Minibinder design against a DUF600 family protein from Pseudomonadota

Target sequence: MMQHTDIEQKIGKILYECGPGNAQKIIVRAEIFSEDDGGKYEFDYLDENGYLDWFDPDGRAIADLTDALIAYKKYFLENNLTNGKSIWSKCEITVDIPEEKININLQYQD

Starting binder sequence: MIKVLEVVEILFEKGGKKYLFKMVVYEDDGEEFVVVNIDVFDDEELEKHYSVQYPRSKYKNALDLAEKILKILTQ

Predicted structure:
Amino acid sequence: MMQHTDIEQKIGKILYECGPGNAQKIIVRAEIFSEDDGGKYEFDYLDENGYLDWFDPDGRAIADLTDALIAYKKYFLENNLTNGKSIWSKCEITVDIPEEKININLQYQD
Amino acid sequence: MIKVLEVVEILFEKGGKKYLFKMVVYEDDGEEFVVVNIDVFDDEELEKHYSVQYPRSKYKNALDLAEKILKILTQ
């Protein structure tokens, strides 16, 4: 059984590795489709001077991220972690590159 | 090894904006997957960029996919 911290670490690694070389922070706004078979993303980063810009990860990274987020969503359902709320479909992910820290802010609609 | 099997670009105009779709079908060790990048322009200025992982099993053709994604983006 995969633990939620293992899935979060996988998401962090994917984003850490696909970001621009001068990125200090990666910011991803994600929405998983209602059929749990794909996702929509906006990828941004803060550069070394604190300026915000967007980036376009390679296709493999996007596919891997989607698989990881679907697995994360499944983990929440299988472990009854929504406390009766509808399962989240949207999240905001931030990766602090120097600190190697990930934050995933899940967005519930209920 | 990842390979690119198909690249299609389609430009839509809707609601006074332009949507440039770049659809790529990839193959990696027998697995095919579809990734779409969308640039949204307002008066020729890039306003937003989206990336979409779309299920390969639902991919019929580029125009059909672009129209479905456009609906998702504009709802």

All structures and binding effects described here are computed, and none has been measured.

Step 1. The binder changes F33Y, N37D and H49I are together predicted to be strongly deleterious. In the starting design, binder Phe33 lies against target Arg60 and Ala63, binder His49 rests on target Trp54, and binder Asn37 grazes target Asp56. The variant docks differently, with none of the new residues in steady contact. Placing an acid beside target Asp56 may contribute, but the effects cannot be separated. The starting design remains the parent sequence, the best so far and the basis for the next step.

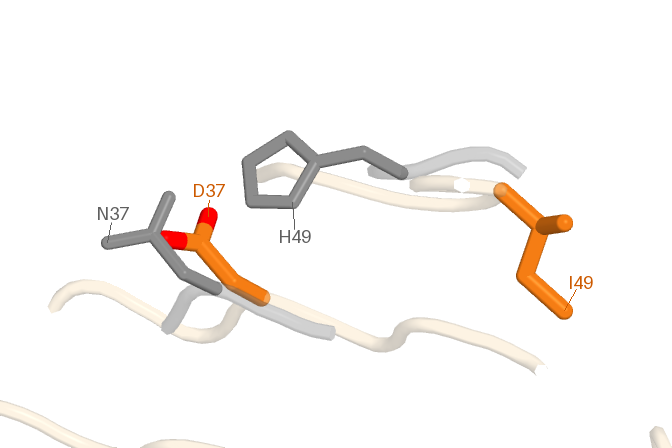
H49I and N37D with the old binder laid onto the new pose, old side chains gray and new ones orange; target residues, blue in close-ups, are too distant to be drawn here. These views use one predicted model apiece and draw its polar contacts as dashes; the text counts only contacts that most of the models share.

Step 2. N37K, L46I and Y54F are predicted to be neutral as a set. On the binder's third strand, Lys37 forms a salt bridge with target Asp56, hydrogen-bonds to the backbone of target Pro57 and touches target Ile62. On the fourth strand, Phe54 settles against target Phe33, but Ile46 loses the contact that leucine makes with target Trp54. Gains and losses may cancel, and the changes are not kept.

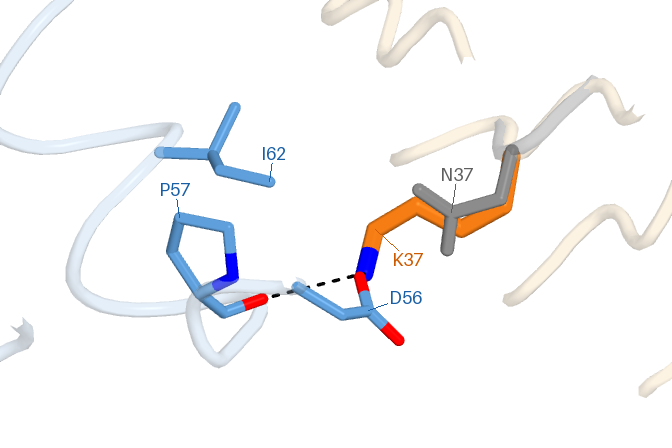
N37K with target Asp56, Pro57 and Ile62.

Step 3. With N37Y, K48R and Y54N, the binder underperforms in silico by a wide margin. Its Tyr37 gains contact with target Asp56 and Ile62, while its Asn54 stays as peripheral as the tyrosine it replaces. Binder Arg48 preserves the salt bridge to target Glu42 but comes close to target Arg29. Repulsion between these arginines is one possible cost, though it is not tested alone. The parent sequence stands.

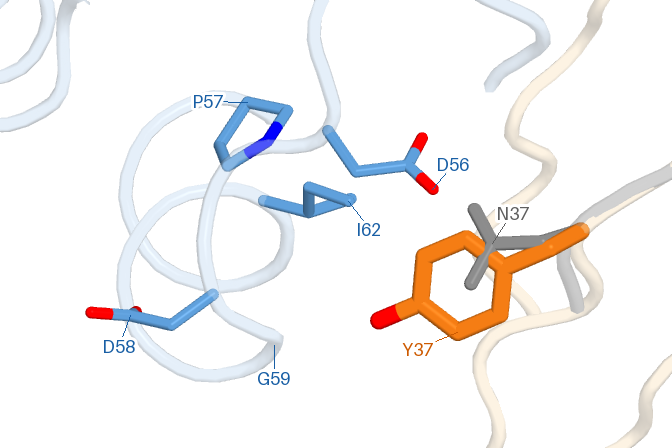
N37Y with target residues Asp56 through Gly59, and Ile62.

Step 4. The combination of I2R, F33H and V52M is predicted to be strongly deleterious and is dropped. The variant cannot be placed reliably on the target. In the parent sequence, Ile2 and Phe33 both lean on target Arg60, and Val52 sits against target Phe33 and Lys40. A positive charge near that arginine, a more polar ring or a longer side chain at binder position 52 could each disturb the fit.

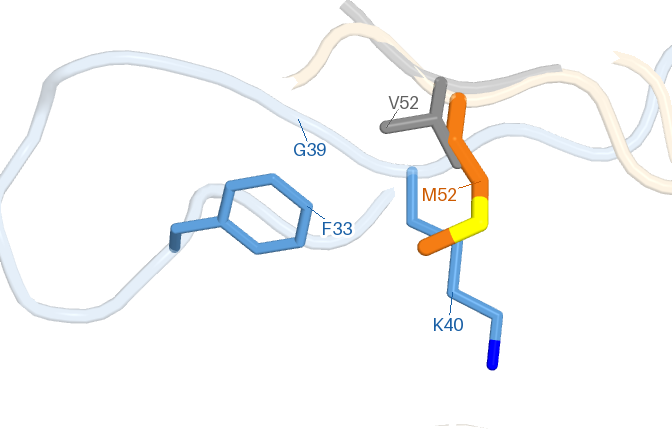
V52M with target Phe33, Gly39 and Lys40.

Step 5. A variant carrying Y26F, F33L and Y54V roughly matches the parent sequence in silico and is not adopted. Binder Phe26, on the second strand, stays against target Gly59 and also reaches Arg60. Binder Leu33 keeps target Ala63 but gives up Arg60, and binder Val54 remains marginal. This helical patch of the target appears to tolerate a different arrangement of hydrophobic side chains.

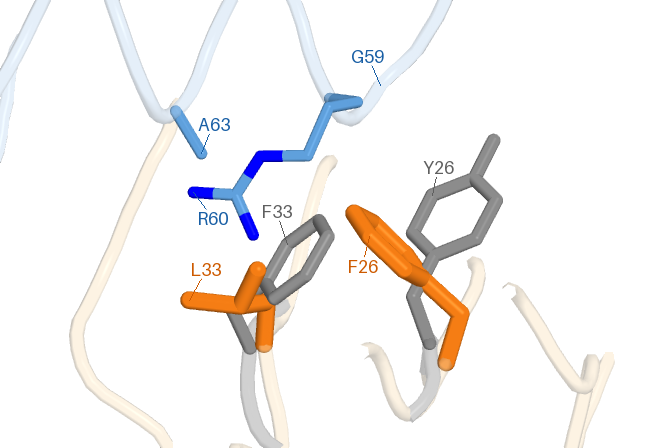
F33L and Y26F with target Gly59, Arg60 and Ala63.

Step 6. I2D, F33Q and N37R together underperform heavily in silico, so the parent sequence is retained. No dependable binding mode emerges. The new charges look complementary to target Arg60 and Asp56, but the binder also loses the hydrophobic Ile2 and Phe33 that lie against Arg60. That loss may matter more, although there are no trustworthy new contacts to confirm it.

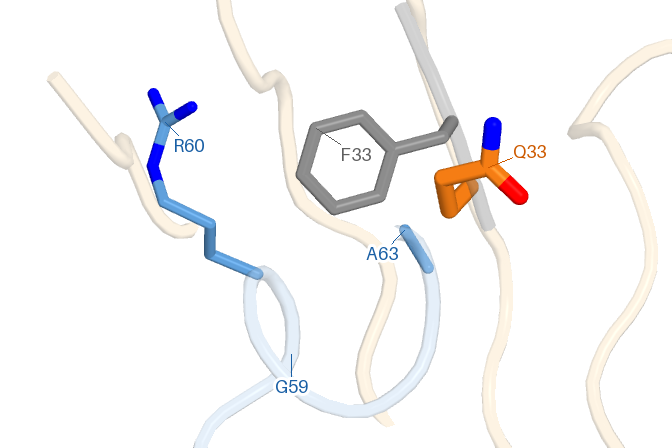
F33Q with target Gly59, Arg60 and Ala63.

Step 7. The single change Y59R is predicted to be strongly deleterious and is discarded. Binder Tyr59 lies in a loop with no lasting target contact, yet arginine there leaves the complex without a reliable structure. The contacts do not explain this; the tyrosine may support the binder's own fold.

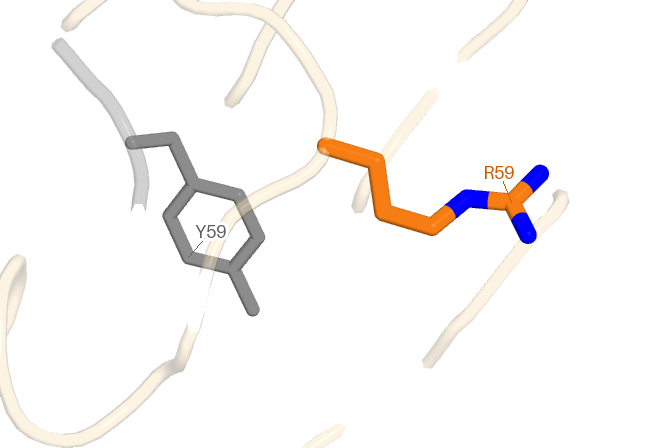
Y59R with the variant laid onto the earlier design's pose, and no target residue near enough to draw.

Step 8. H49Y greatly underperforms the parent sequence in silico and is not kept. On the binder's fourth strand, tyrosine lies against target Trp54 as histidine does. Binder Tyr50 loses contact with target Lys40, while binder Gln53 gains contact with target Ile62 and a hydrogen bond to Thr66. These shifts do not account for so large a drop, but the bigger ring may fit the site less comfortably.

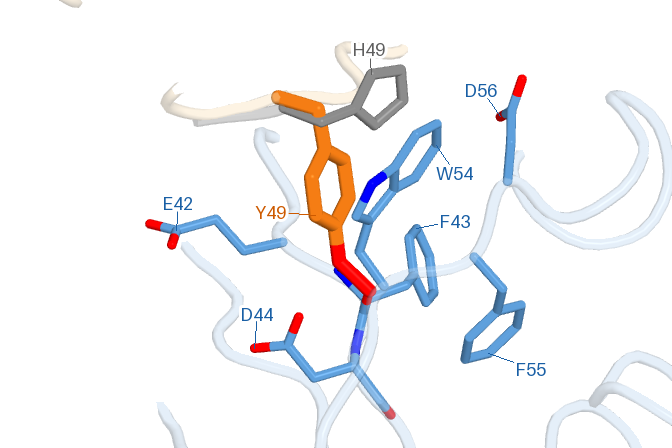
H49Y with target Glu42, Phe43, Asp44, Trp54, Phe55 and Asp56.

Step 9. Introduced together, I2E, V52N and I72F are predicted to be strongly deleterious and are set aside. The binder's position becomes uncertain. In the parent sequence, Ile2 touches target Arg60, while Val52 and the helix residue Ile72 both meet target Phe33. A polar asparagine or a bulkier phenylalanine could spoil that hydrophobic cluster, but no single change can be blamed.

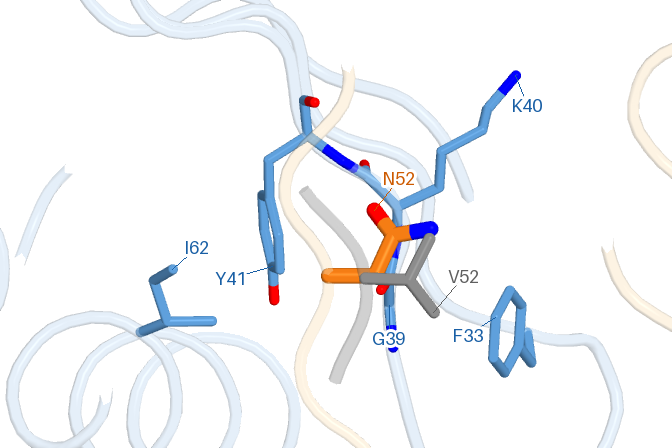
V52N with the variant laid onto the earlier design's pose, beside target Phe33, Gly39, Lys40, Tyr41 and Ile62.

Step 10. Y26E underperforms in silico, leaving the parent sequence in place. The ring of binder Tyr26 covers target Gly59, whereas glutamate only brushes Gly59 and Arg60 and forms no salt bridge. Binder Val35 also loses target Gly59 and Ile62. Glycine leaves the helix backbone exposed, and a flat ring probably covers it better than a flexible acid.

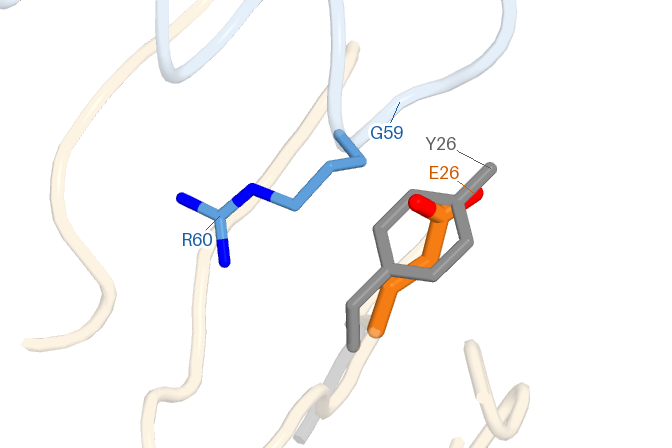
Y26E with target Gly59 and Arg60.

Step 11. Y50E is predicted to be deleterious and is not carried forward. Binder Tyr50, on the fourth strand, lies against target Lys40 and Glu42. Glutamate keeps those contacts and adds a salt bridge to the lysine, but also puts its charge near target Glu42. An uncharged ring seems better suited to a surface where opposite charges sit side by side.

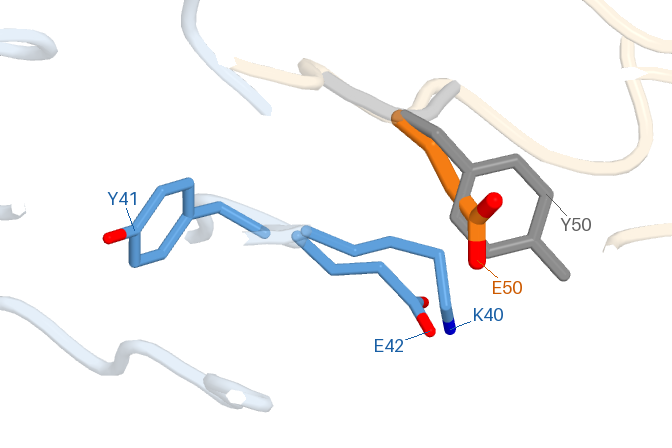
Y50E with target Lys40, Tyr41 and Glu42.

Step 12. The change L46M is predicted to be neutral, and the parent sequence keeps its leucine. Either side chain rests on target Trp54, with no other contacts altered. Methionine presumably offers the indole ring a comparable hydrophobic surface.

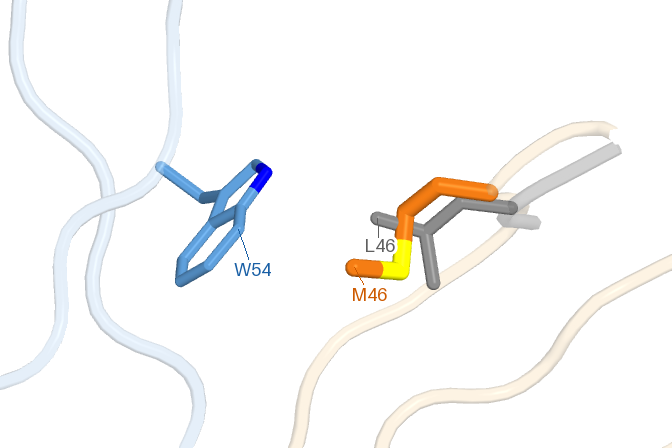
L46M with target Trp54.

Step 13. With K58E, the design underperforms severely in silico and is rejected. Lys58, in a binder loop, forms salt bridges with target Glu35 and Asp37. After the charge reversal, no convincing complex is predicted. Repulsion from this acidic target loop, which also includes Asp36, is the likely cause.

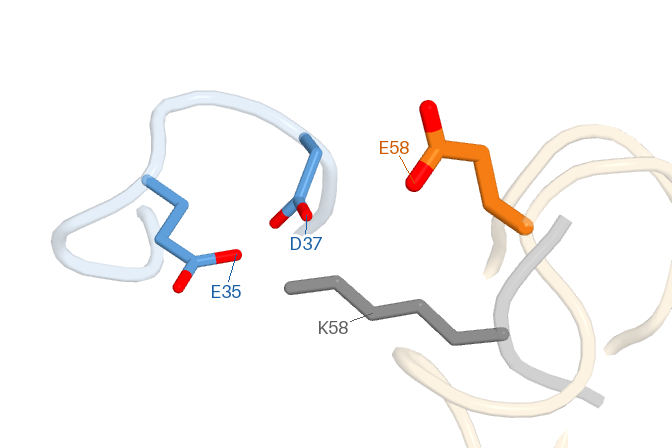
K58E with the variant laid onto the earlier design's pose, beside target Glu35 and Asp37.

Step 14. V35A, H49E and Q53I are jointly predicted to be strongly deleterious, and none is kept. In the parent sequence, Val35 meets target Gly59 and Ile62, and His49 meets target Trp54. Binder Gln53 touches target Ala63 and Thr66 while its backbone hydrogen-bonds to that of target Gly39. The variant adopts another pose in which the changed residues make no steady contact, perhaps because several parts of the interface are disturbed at once.

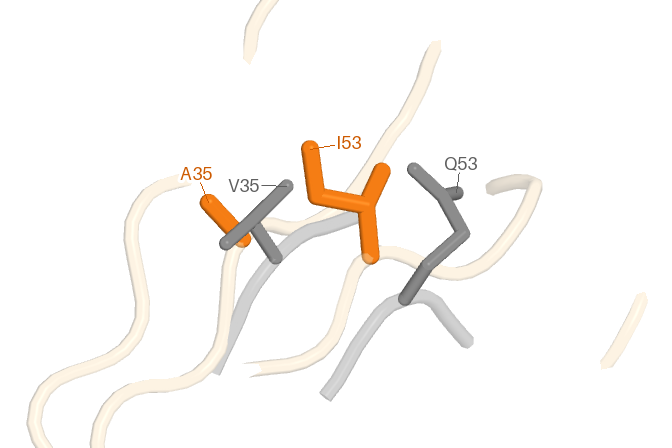
Q53I and V35A with the old binder laid onto the new pose, and no target residue near enough to draw.

Step 15. Q53Y outperforms the parent sequence in silico. Binder Tyr53 preserves the backbone hydrogen bond to target Gly39 and the contacts with Ala63 and Thr66. Nearby, binder Tyr54 now engages target Phe33 and Asp36, and binder Lys58 trades its salt bridges to target Glu35 and Asp37 for contact with Asp36. Binder Val35 loses target Gly59. A rigid ring probably fills the space beside the target helix better than glutamine, and may reseat the end of the strand. This variant becomes the parent sequence.

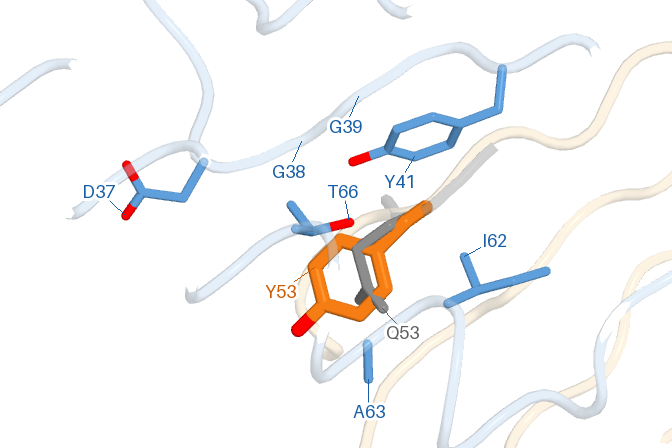
Q53Y with target Asp37, Gly38, Gly39, Tyr41, Ile62, Ala63 and Thr66.

Step 16. Adding Y26L, H49Y and Y50S is predicted to be deleterious, so the parent sequence is unchanged. Binder Tyr49 reproduces what histidine does in this background, touching target Trp54 and hydrogen-bonding to Asp56. Binder Leu26 hardly reaches target Gly59, Ser50 no longer covers target Lys40 and Glu42, and binder Ser51 loses target Phe43. Reduced aromatic coverage is a plausible cost, though H49Y, unfavorable alone in step 8, may contribute too.

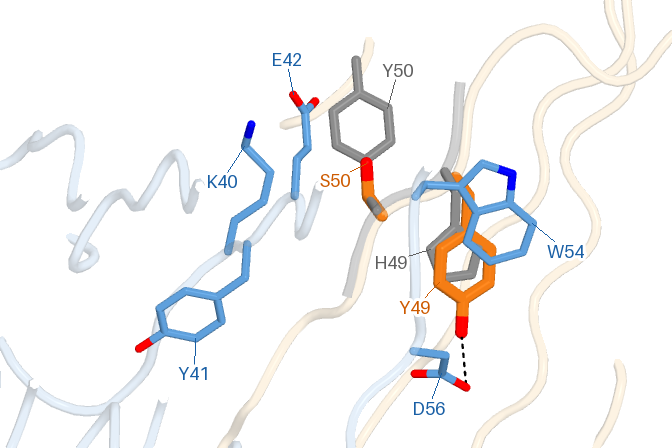
H49Y and Y50S with target Lys40, Tyr41, Glu42, Trp54 and Asp56.

Step 17. I2L, F12L and N37L are together predicted to be beneficial, and all enter the parent sequence. Binder Leu2 only skims target Gly59 and Arg60, where isoleucine lies firmly against the arginine. Binder Leu37, like asparagine, is at the edge of contact with target Asp56, and position 12 on the binder's first strand has no steady target contact either way. The contacts do not explain the gain, which might arise within the binder's own fold.

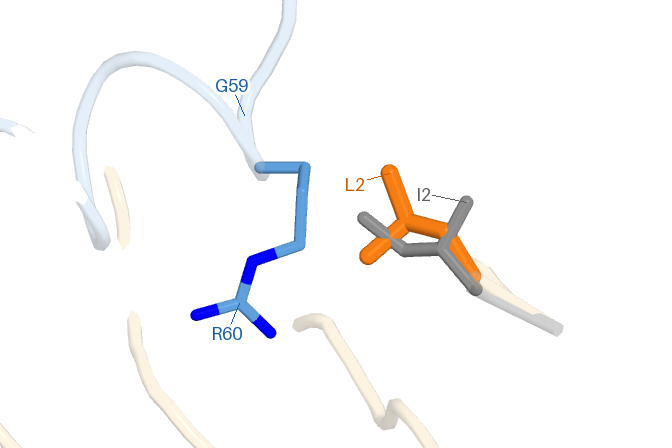
I2L with target Gly59 and Arg60.

Step 18. S51N performs on a par with the parent sequence in silico and is not adopted. Binder Asn51 keeps the backbone hydrogen bond to target Tyr41 and the contact with Phe43, and adds contact with target Ile62 and a hydrogen bond to Asp56. The cost of removing water from a larger polar group may offset these additions.

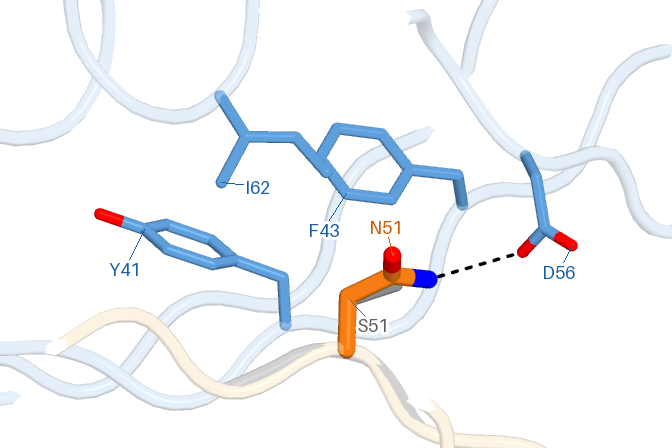
S51N with target Tyr41, Phe43, Asp56 and Ile62.

Step 19. I72E underperforms in silico and is dropped. Isoleucine reaches from the binder's helix to target Phe33, but glutamate makes no lasting contact. Along the binder's fourth strand, Tyr50, Ser51 and Tyr54 lose target Glu42, Phe43 and Asp36 respectively, although binder Lys58 regains a salt bridge to target Glu35. A carboxylate is probably a poor partner for an aromatic ring beside an acidic loop.

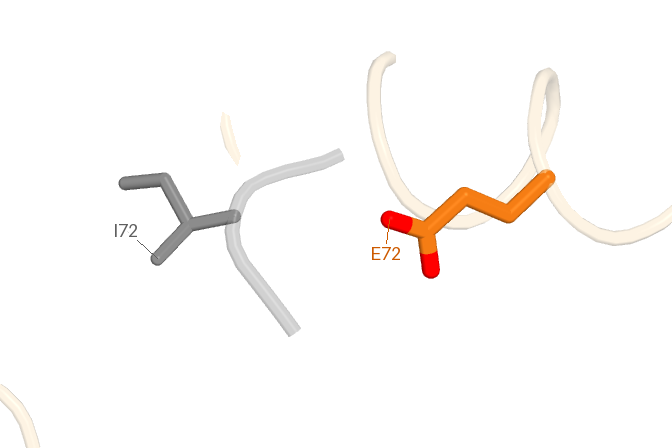
I72E with the old binder laid onto the new pose, and no target residue near enough to draw.

The best design overall comes from step 17 and carries I2L, F12L, N37L and Q53Y. It far outperforms the starting design in silico, and its interface is predicted with confidence.

Final binder sequence: MLKVLEVVEILLEKGGKKYLFKMVVYEDDGEEFVVVLIDVFDDEELEKHYSVYYPRSKYKNALDLAEKILKILTQ

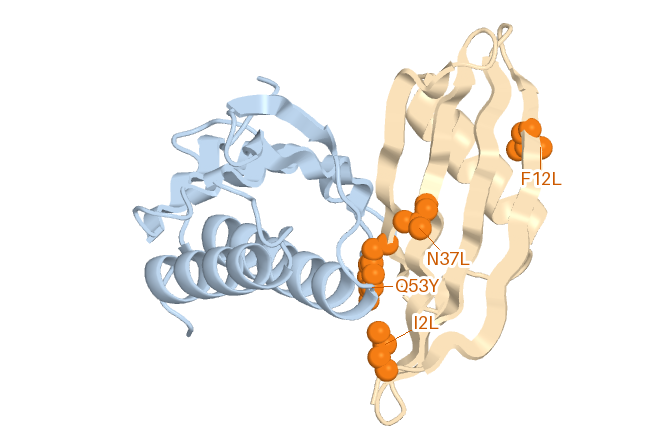
The whole final complex, with the target pale blue, the binder pale orange and the side chains that differ from the start as orange spheres.

The predictions favor a binder whose fourth strand pairs with the target, through backbone hydrogen bonds from Ser51 to target Tyr41 and from Tyr53 to target Gly39. Tyrosine at binder position 53, against target Ile62, Ala63 and Thr66, is the only gain isolated by a single change. Along that strand, they favor leucine or methionine at 46 and histidine at 49 against target Trp54, tyrosine at 50 across target Lys40 and Glu42, and serine or asparagine at 51. Binder Lys48 pairs with target Glu42.

On either side, the predictions favor hydrophobic contacts edged by complementary charges. The target helix takes an aromatic ring at binder position 26 and nonpolar side chains at 33 and 35, with binder Asp28 and Glu31 pairing with target Arg60. Target Phe33 is met by binder Val52, Tyr54 and Ile72, and target Asp36 by binder Lys58 and Lys68. The computed results argue against glutamate at binder positions 26, 50, 58 and 72, tyrosine at 49 and arginine at 59. An added salt bridge or hydrogen bond is not in itself enough to improve predicted binding.